# Mutating a nanobody against a Halomonas M23 peptidase domain protein

The starting design is a 120-residue nanobody (VHH) that meets its target, a peptidase M23 domain-containing protein from Halomonas, with both CDRs and framework. All structures and outcomes here are model predictions, not experimental results.

Target sequence: MRRFGADSRGTLQPMLLATQAGAKAQAVAPGEVRFADGMRQLGDVVIIHHADNLQTVYALCERILVRVGQQVSAGDPLCDVGQSSTTQRYDLLFDLRQGGKPIDPRQVLR

Starting nanobody: EVQLVESGGGLVQAGGSLRLSCAASGFTIRGASVTWYRQAPGKEREWVAAIIKDDYIMYADSVKGRFTISRDNSKNTVYLQMNSLKPEDTAVYYCNVIRRRRGGPRYEYWGQGTQVTVSS

Structure prediction before any mutation:
Amino acid sequence: MRRFGADSRGTLQPMLLATQAGAKAQAVAPGEVRFADGMRQLGDVVIIHHADNLQTVYALCERILVRVGQQVSAGDPLCDVGQSSTTQRYDLLFDLRQGGKPIDPRQVLR
Amino acid sequence: EVQLVESGGGLVQAGGSLRLSCAASGFTIRGASVTWYRQAPGKEREWVAAIIKDDYIMYADSVKGRFTISRDNSKNTVYLQMNSLKPEDTAVYYCNVIRRRRGGPRYEYWGQGTQVTVSS
Repeated sequence: MRRFGADSRGTLQPMLLATQAGAKAQAVAPGEVRFADGMRQLGDVVIIHHADNLQTVYALCERILVRVGQQVSAGDPLCDVGQSSTTQRYDLLFDLRQGGKPIDPRQVLR
Repeated sequence: EVQLVESGGGLVQAGGSLRLSCAASGFTIRGASVTWYRQAPGKEREWVAAIIKDDYIMYADSVKGRFTISRDNSKNTVYLQMNSLKPEDTAVYYCNVIRRRRGGPRYEYWGQGTQVTVSS
């Protein structure tokens, strides 16, 4: 599976980023943790609000390492990436928005 | 005292539309994580669409481009607009809410479900 979800009518698909066992999702930029909780079948989910109305989403985690209200720096660990029970892969679901509008995540993954 | 009531299900022909509602009482839907799941006969319950804090929205691949989730805080209700329905969308649809107070316990609530049947 290369994509987790899509809505061609208004919501960009999040990216599935291949990782390895033991990988941690890291904050792409400084920001504040706005959401950190588990969701059935989506694993643990972390949402960070950044400067310039940027938001990043990190899902399919198996353990959250941050709490709501926490300030993070770029590279700070946010969660342990989980393993799919179906594929056995360690894929991180990642999404990026600015001003509420989806933008190409590769702008921040490079 | 806490209730989630799904409504809006029914029988519809393939290609048709339905709008499901998940009305909450006993707590405010604002800031809660709300997810629609569905379960077809003989299958495991599967994730469909979610709207979480700050209205971040996610969809399962199988419904992308056809379903739209939204939240109306003034009515304490979450909606699932289902368009271009297919027979494989036939299922009981459940609303799930997860709410966590700062520093406190996590609460999870389910509605009783609403049946959606799509005929060919």

Numbering is sequential along each chain, not an antibody scheme. In the binder's CDR2, Ile52 and Tyr56 lie against the target's strands, while Asp54 pairs with target Arg34. CDR3 brings Arg100 and Arg106 to target Asp37, and framework residues Tyr37, Arg45, Trp47 and Trp110 hold the target's Arg40–Gln41 loop.

Each variant is compared with the template, meaning the best design up to that point.

## Y56E

The predicted verdict on Y56E is strongly destabilizing for binding. In CDR2, Tyr56 packs against the target's Ile47, Val57, Asp95 and Arg97 and hydrogen-bonds to Asp95. Glutamate yields no reliable pose, plausibly because it removes the ring and brings negative charge near Asp95.

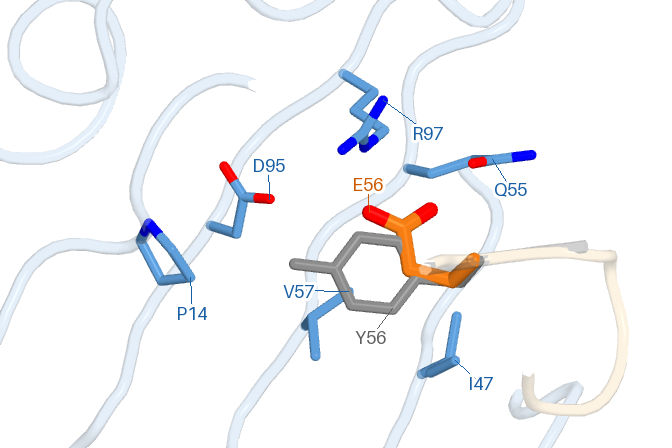
Y56E overlaid on the template's pose near target Ile47, Asp95 and Arg97, with the old side chain gray, the new one orange and target residues blue. Throughout, dashed lines are the polar contacts of just the one model drawn; the text follows the consensus of the predictions, so the two can differ.

## Y56L

Once Y56L is made, the modelled interaction is badly undermined, again without a trustworthy pose. Leucine is hydrophobic, but has neither tyrosine's reach nor a hydroxyl for target Asp95.

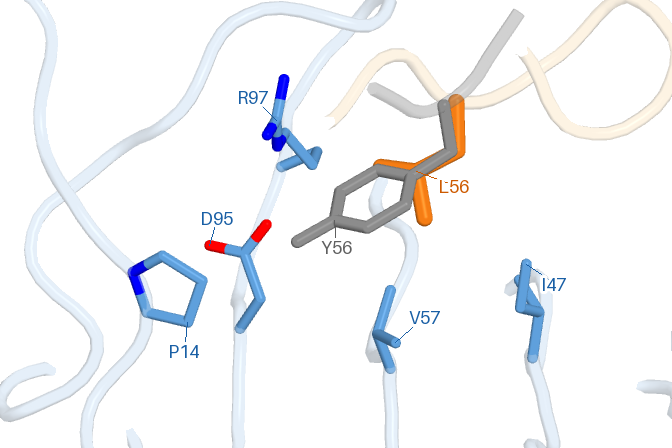
Y56L beside target Ile47, Val57, Asp95 and Arg97.

## T35V

T35V is predicted to make the nanobody a tighter binder, and it enters the template. This CDR1 residue only grazes target Met39 before and after, and binder Ser33 loses its packing on target Phe35. The contacts don't explain the gain, though swapping a hydroxyl for a methyl may suit the neighboring methionine.

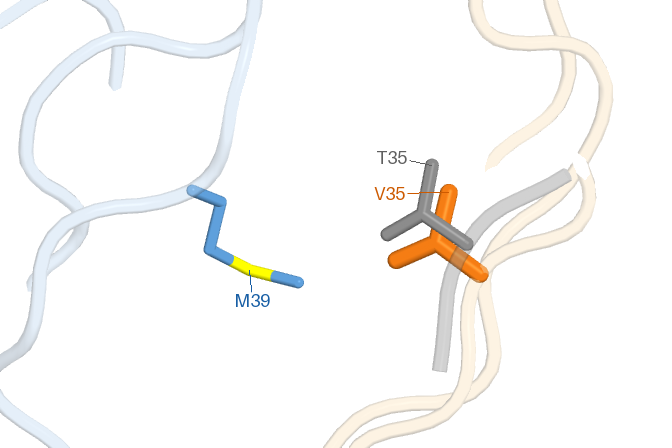
T35V beside target Met39.

## R100F

Binding-wise, the R100F variant is predicted to be severely impaired. Arg100 in CDR3 forms a salt bridge with target Asp37, whereas the phenylalanine variant cannot be placed with confidence. A nonpolar ring is probably a poor partner for that carboxylate.

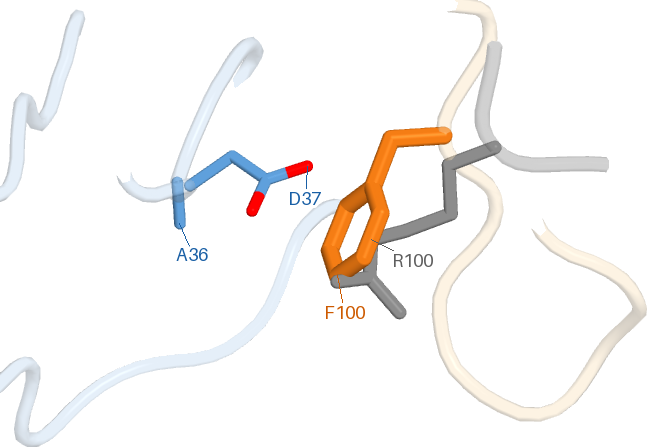
R100F overlaid on the template's pose near target Ala36 and Asp37.

## D55L

The D55L variant's computed affinity is much higher than the template's, so the mutation stays. Asp55 in CDR2 has no lasting target contact. Leucine packs against the target's Arg34, Phe35 and Ile47, and its backbone hydrogen-bonds to target Gln55. Binder Lys64 also gains a hydrogen bond to the backbone of target Gln13. The likely benefit is that an idle charge gives way to a side chain that covers nonpolar surface.

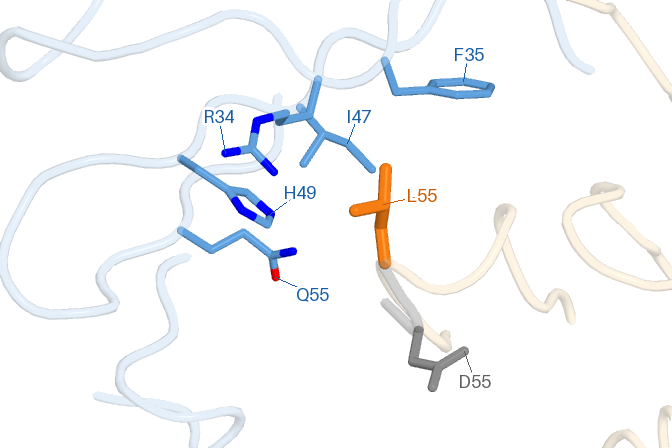
D55L among target Arg34, Phe35, Ile47 and Gln55.

## Y56F

Y56F comes out as strongly destabilizing for predicted binding, with no dependable pose. Phenylalanine keeps the ring and drops only the hydroxyl, which suggests that the hydrogen bond to target Asp95 matters.

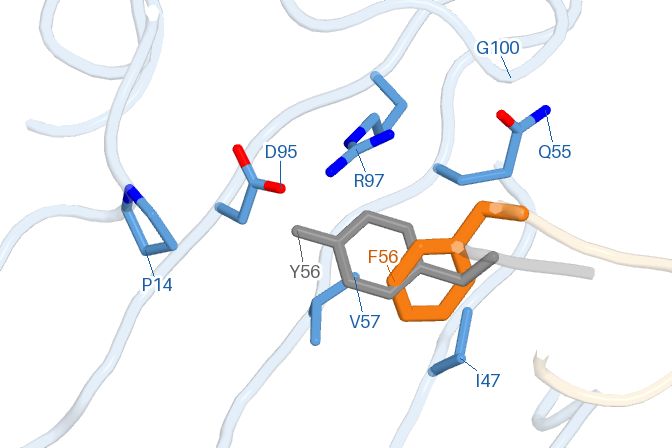
Y56F near target Ile47, Val57, Asp95 and Arg97.

## R100N

With R100N in place, the modelled interaction is about the same, and the template keeps arginine. Asparagine replaces the salt bridge and packing at target Asp37 with a hydrogen bond, while binder Arg106 now packs on that aspartate. Taken with R100F, this suggests that position 100 needs a polar partner for Asp37, but not necessarily a charged one.

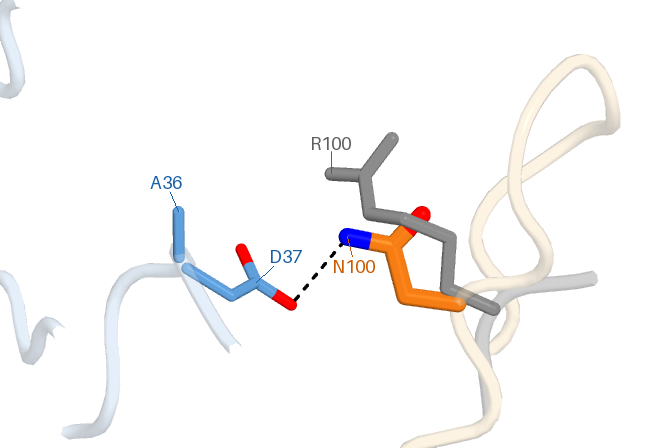
R100N beside target Ala36 and Asp37.

## S33T

S33T is expected to tighten binding, and it joins T35V and D55L in the template. Serine in CDR1 only brushes target Phe35 and Met39, while threonine packs on Met39, presumably through its extra methyl. Elsewhere, binder Lys64 trades its hydrogen bond to target Gln13 for packing, and binder Glu108 loses its salt bridge to target Arg40.

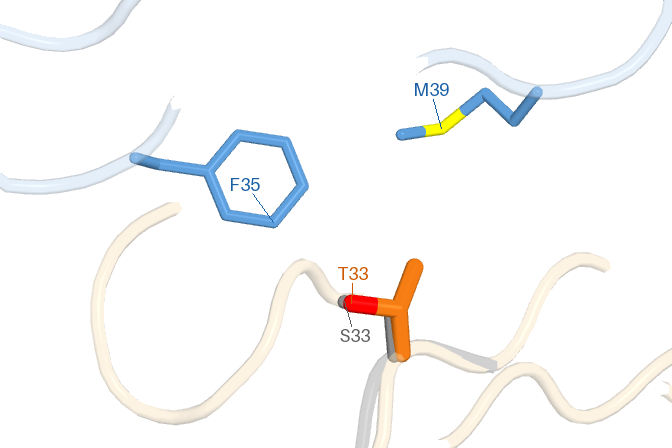
S33T beside target Phe35 and Met39.

## I98G

For I98G, predicted binding is impaired. Ile98 in CDR3 rests on target Met39, and glycine has no side chain to take its place. Binder Glu108 regains target Arg40, but binder Trp47 and Lys64 stop packing on target Gln41 and Gln13, respectively. Uncovering the methionine and loosening the loop could both contribute.

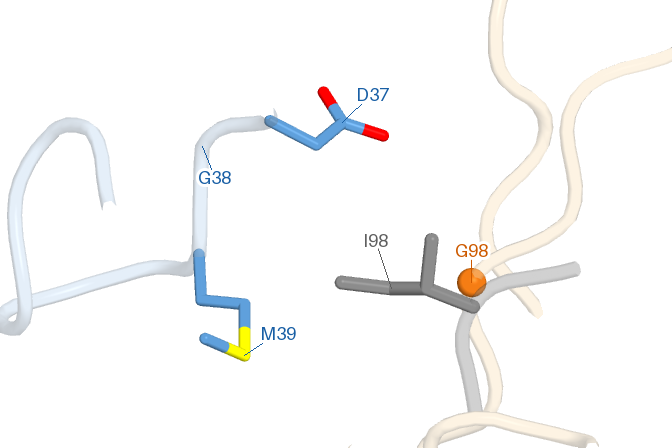
I98G near target Asp37, Gly38 and Met39.

## Y56R

The Y56R variant's modelled affinity is far lower, and the nanobody adopts a different pose. Arginine hydrogen-bonds to target Gln55 and packs on Val57, but loses the bond to Asp95. It also sits close to target Arg97, where like charges probably repel.

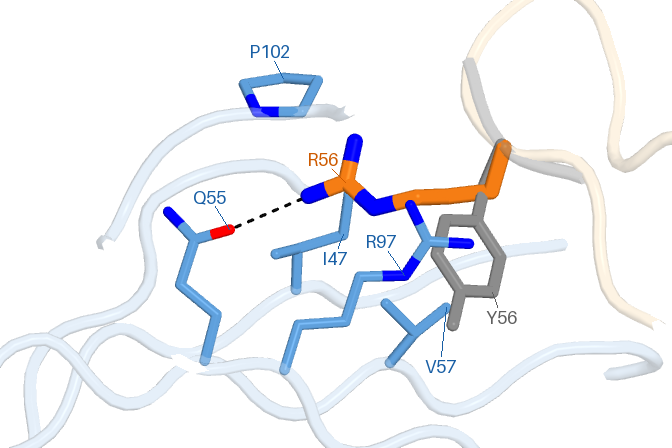
Y56R near target Gln55, Val57 and Arg97, with the template laid onto the new pose.

## Y56L again

On the present template, Y56L is predicted to destabilize binding. Leucine still packs on target Ile47 and Arg97, but gives up Val57 and Asp95. The binder also loses contacts at Thr33, Leu55 and Met58, and its Arg45 comes near target Arg40, a like charge. Although binder Arg106 gains packing on target Asp37, the smaller side chain seems to unsettle the wider interface.

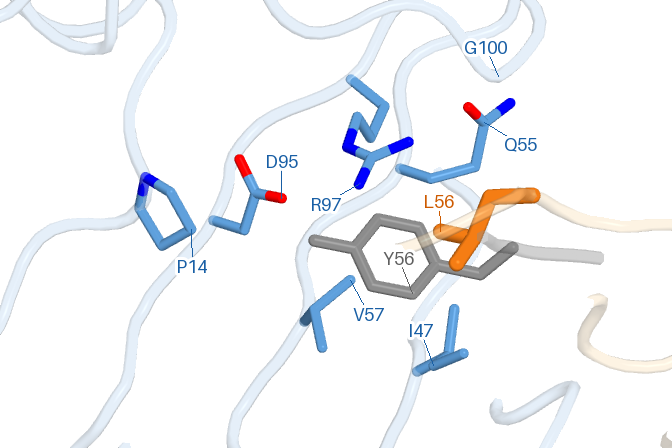
Y56L among target Ile47, Val57, Asp95 and Arg97.

## V35W

Once V35W is made, the computed interaction is severely undermined, and no convincing pose emerges. Valine only skims target Met39, but light contact need not mean spare room. Tryptophan is probably too bulky here.

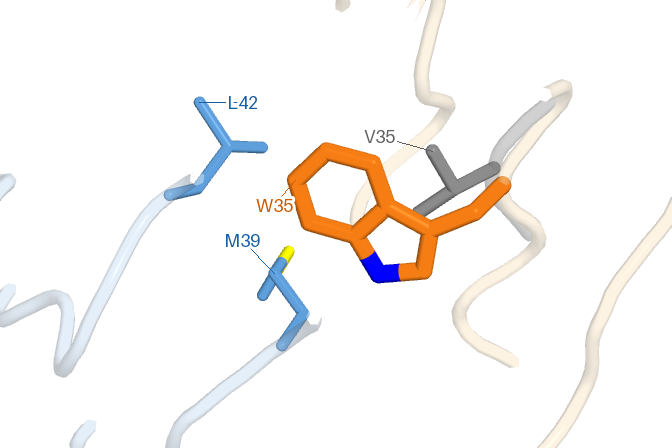
V35W overlaid on the template's pose near target Met39 and Leu42.

## L55D

L55D is predicted to make a much looser binder. Returning to aspartate removes the packing on target Arg34 and the backbone hydrogen bond to target Gln55. Binder Asp54 picks up a salt bridge to target Arg34 and packing on His49, and binder Glu108 pairs with target Arg40, yet these evidently fail to compensate. The reversal supports leucine's value in this background too.

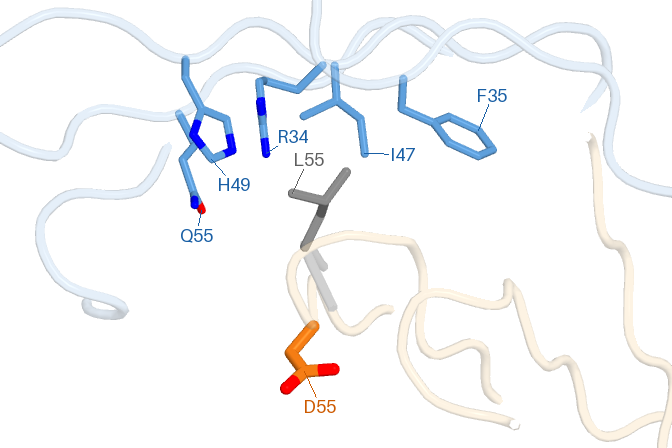
L55D among target Arg34, Phe35, His49 and Gln55.

## Y56T

In binding terms, the Y56T variant is modelled as impaired. Threonine hydrogen-bonds to target Arg97 but keeps none of tyrosine's packing, and binder Met58 and Ile98 come off target Leu42 and Met39. Its hydroxyl apparently sits on too short a side chain to reach Asp95.

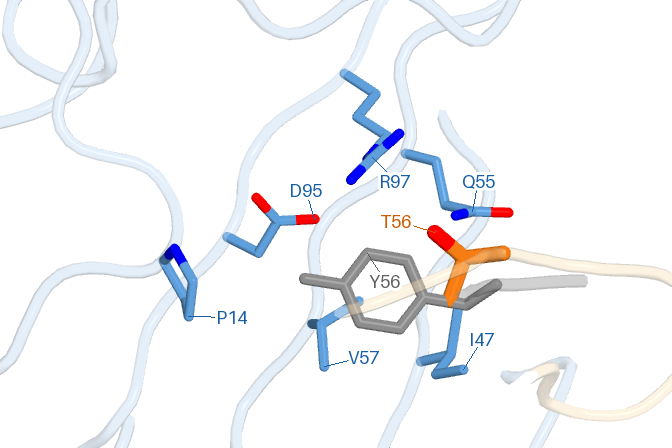
Y56T near target Ile47, Asp95 and Arg97.

## R106Y

The R106Y variant's expected affinity is much lower than the template's. Arg106 in CDR3 forms a salt bridge with target Asp37 and a hydrogen bond to the Gly38 backbone. Tyrosine makes no stable contact, and the return of binder Glu108's salt bridge to target Arg40 does not offset the loss.

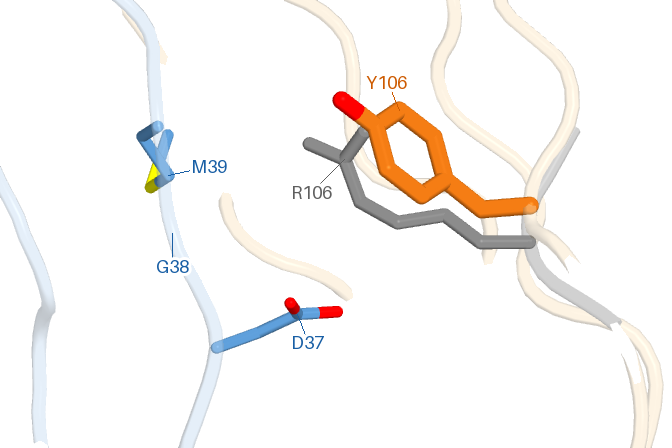
R106Y near target Asp37, Gly38 and Met39.

## T33R

The computed verdict on T33R is strongly destabilizing for binding. Threonine fits against target Met39, whereas arginine leaves the pose uncertain. A long, charged side chain probably cannot settle into this small nonpolar spot.

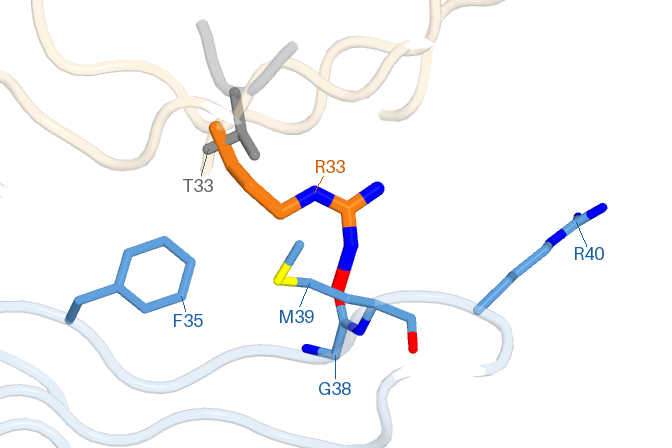
T33R overlaid on the template's pose near target Phe35, Met39 and Arg40.

## R106N

With R106N, the predicted interaction is greatly weakened. Asparagine holds neither target Asp37 nor Gly38. Binder Tyr56 and Ile98 also lose packing on target Ile47 and Met39, and binder Ile57 loses its backbone hydrogen bond to target Arg97. Asparagine is tolerated at position 100, but position 106 seems to need arginine's reach and charge.

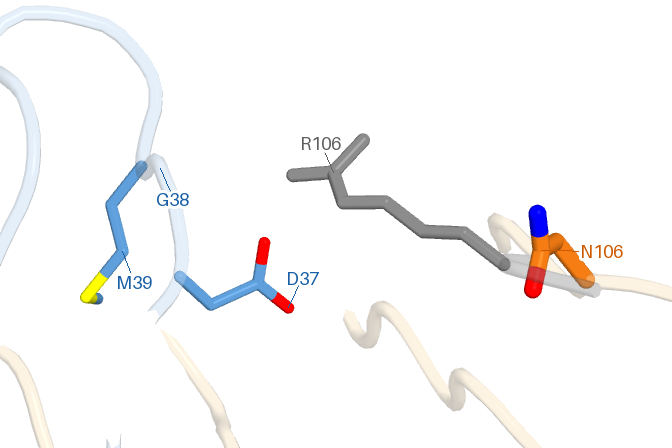
R106N near target Asp37, Gly38 and Met39.

## Y56F again

On the present template, Y56F is expected to give a far looser binder. The ring packs on target Ile47, Gln55 and Val57 but no longer engages Asp95 or Arg97, and binder Leu55, Met58 and Ile98 lose contacts too. The hydroxyl may therefore help position the ring. The contacts don't explain why phenylalanine fares worse here than leucine or threonine.

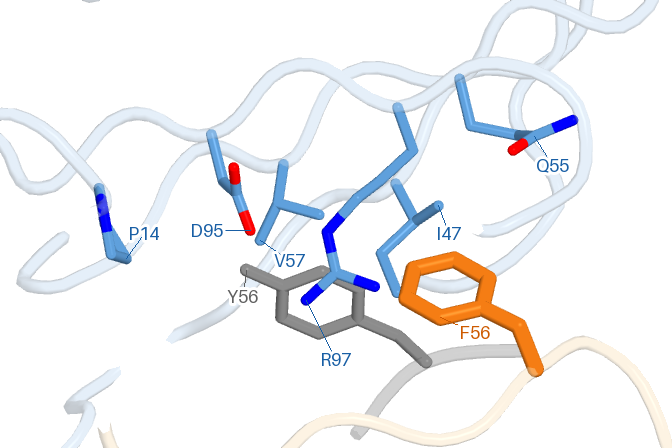
Y56F among target Ile47, Gln55, Val57, Asp95 and Arg97.

## The resulting design

The best design overall is S33T/T35V/D55L. It has a confidently modelled interface and is predicted to bind far better than the start, with D55L the largest step.

Final nanobody: EVQLVESGGGLVQAGGSLRLSCAASGFTIRGATVVWYRQAPGKEREWVAAIIKDLYIMYADSVKGRFTISRDNSKNTVYLQMNSLKPEDTAVYYCNVIRRRRGGPRYEYWGQGTQVTVSS

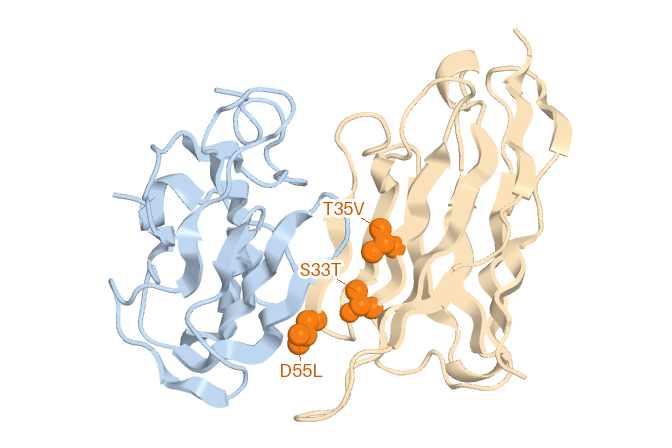
The final complex, with the target pale blue, the binder pale orange and the side chains at Thr33, Val35 and Leu55 as orange spheres.

## What this target wants from a binder

In CDR2, the predictions favor tyrosine at 56, with its ring over target Ile47 and Val57 and its hydroxyl on Asp95. Every replacement tried does worse. Next door, they favor hydrophobic leucine over aspartate at 55, against target Arg34.

Around target Met39, they favor modest side chains with nonpolar surface: binder Thr33, Val35 and Ile98. Arginine at 33, tryptophan at 35 and glycine at 98 are best avoided.

At target Asp37, they favor arginine at binder position 106 over tyrosine or asparagine, and a hydrogen-bond donor such as arginine or asparagine at 100 over phenylalanine. The framework contacts with target Arg40 and Gln41 at binder positions 37, 45, 47 and 110 persist in the final model, but no mutation tests them.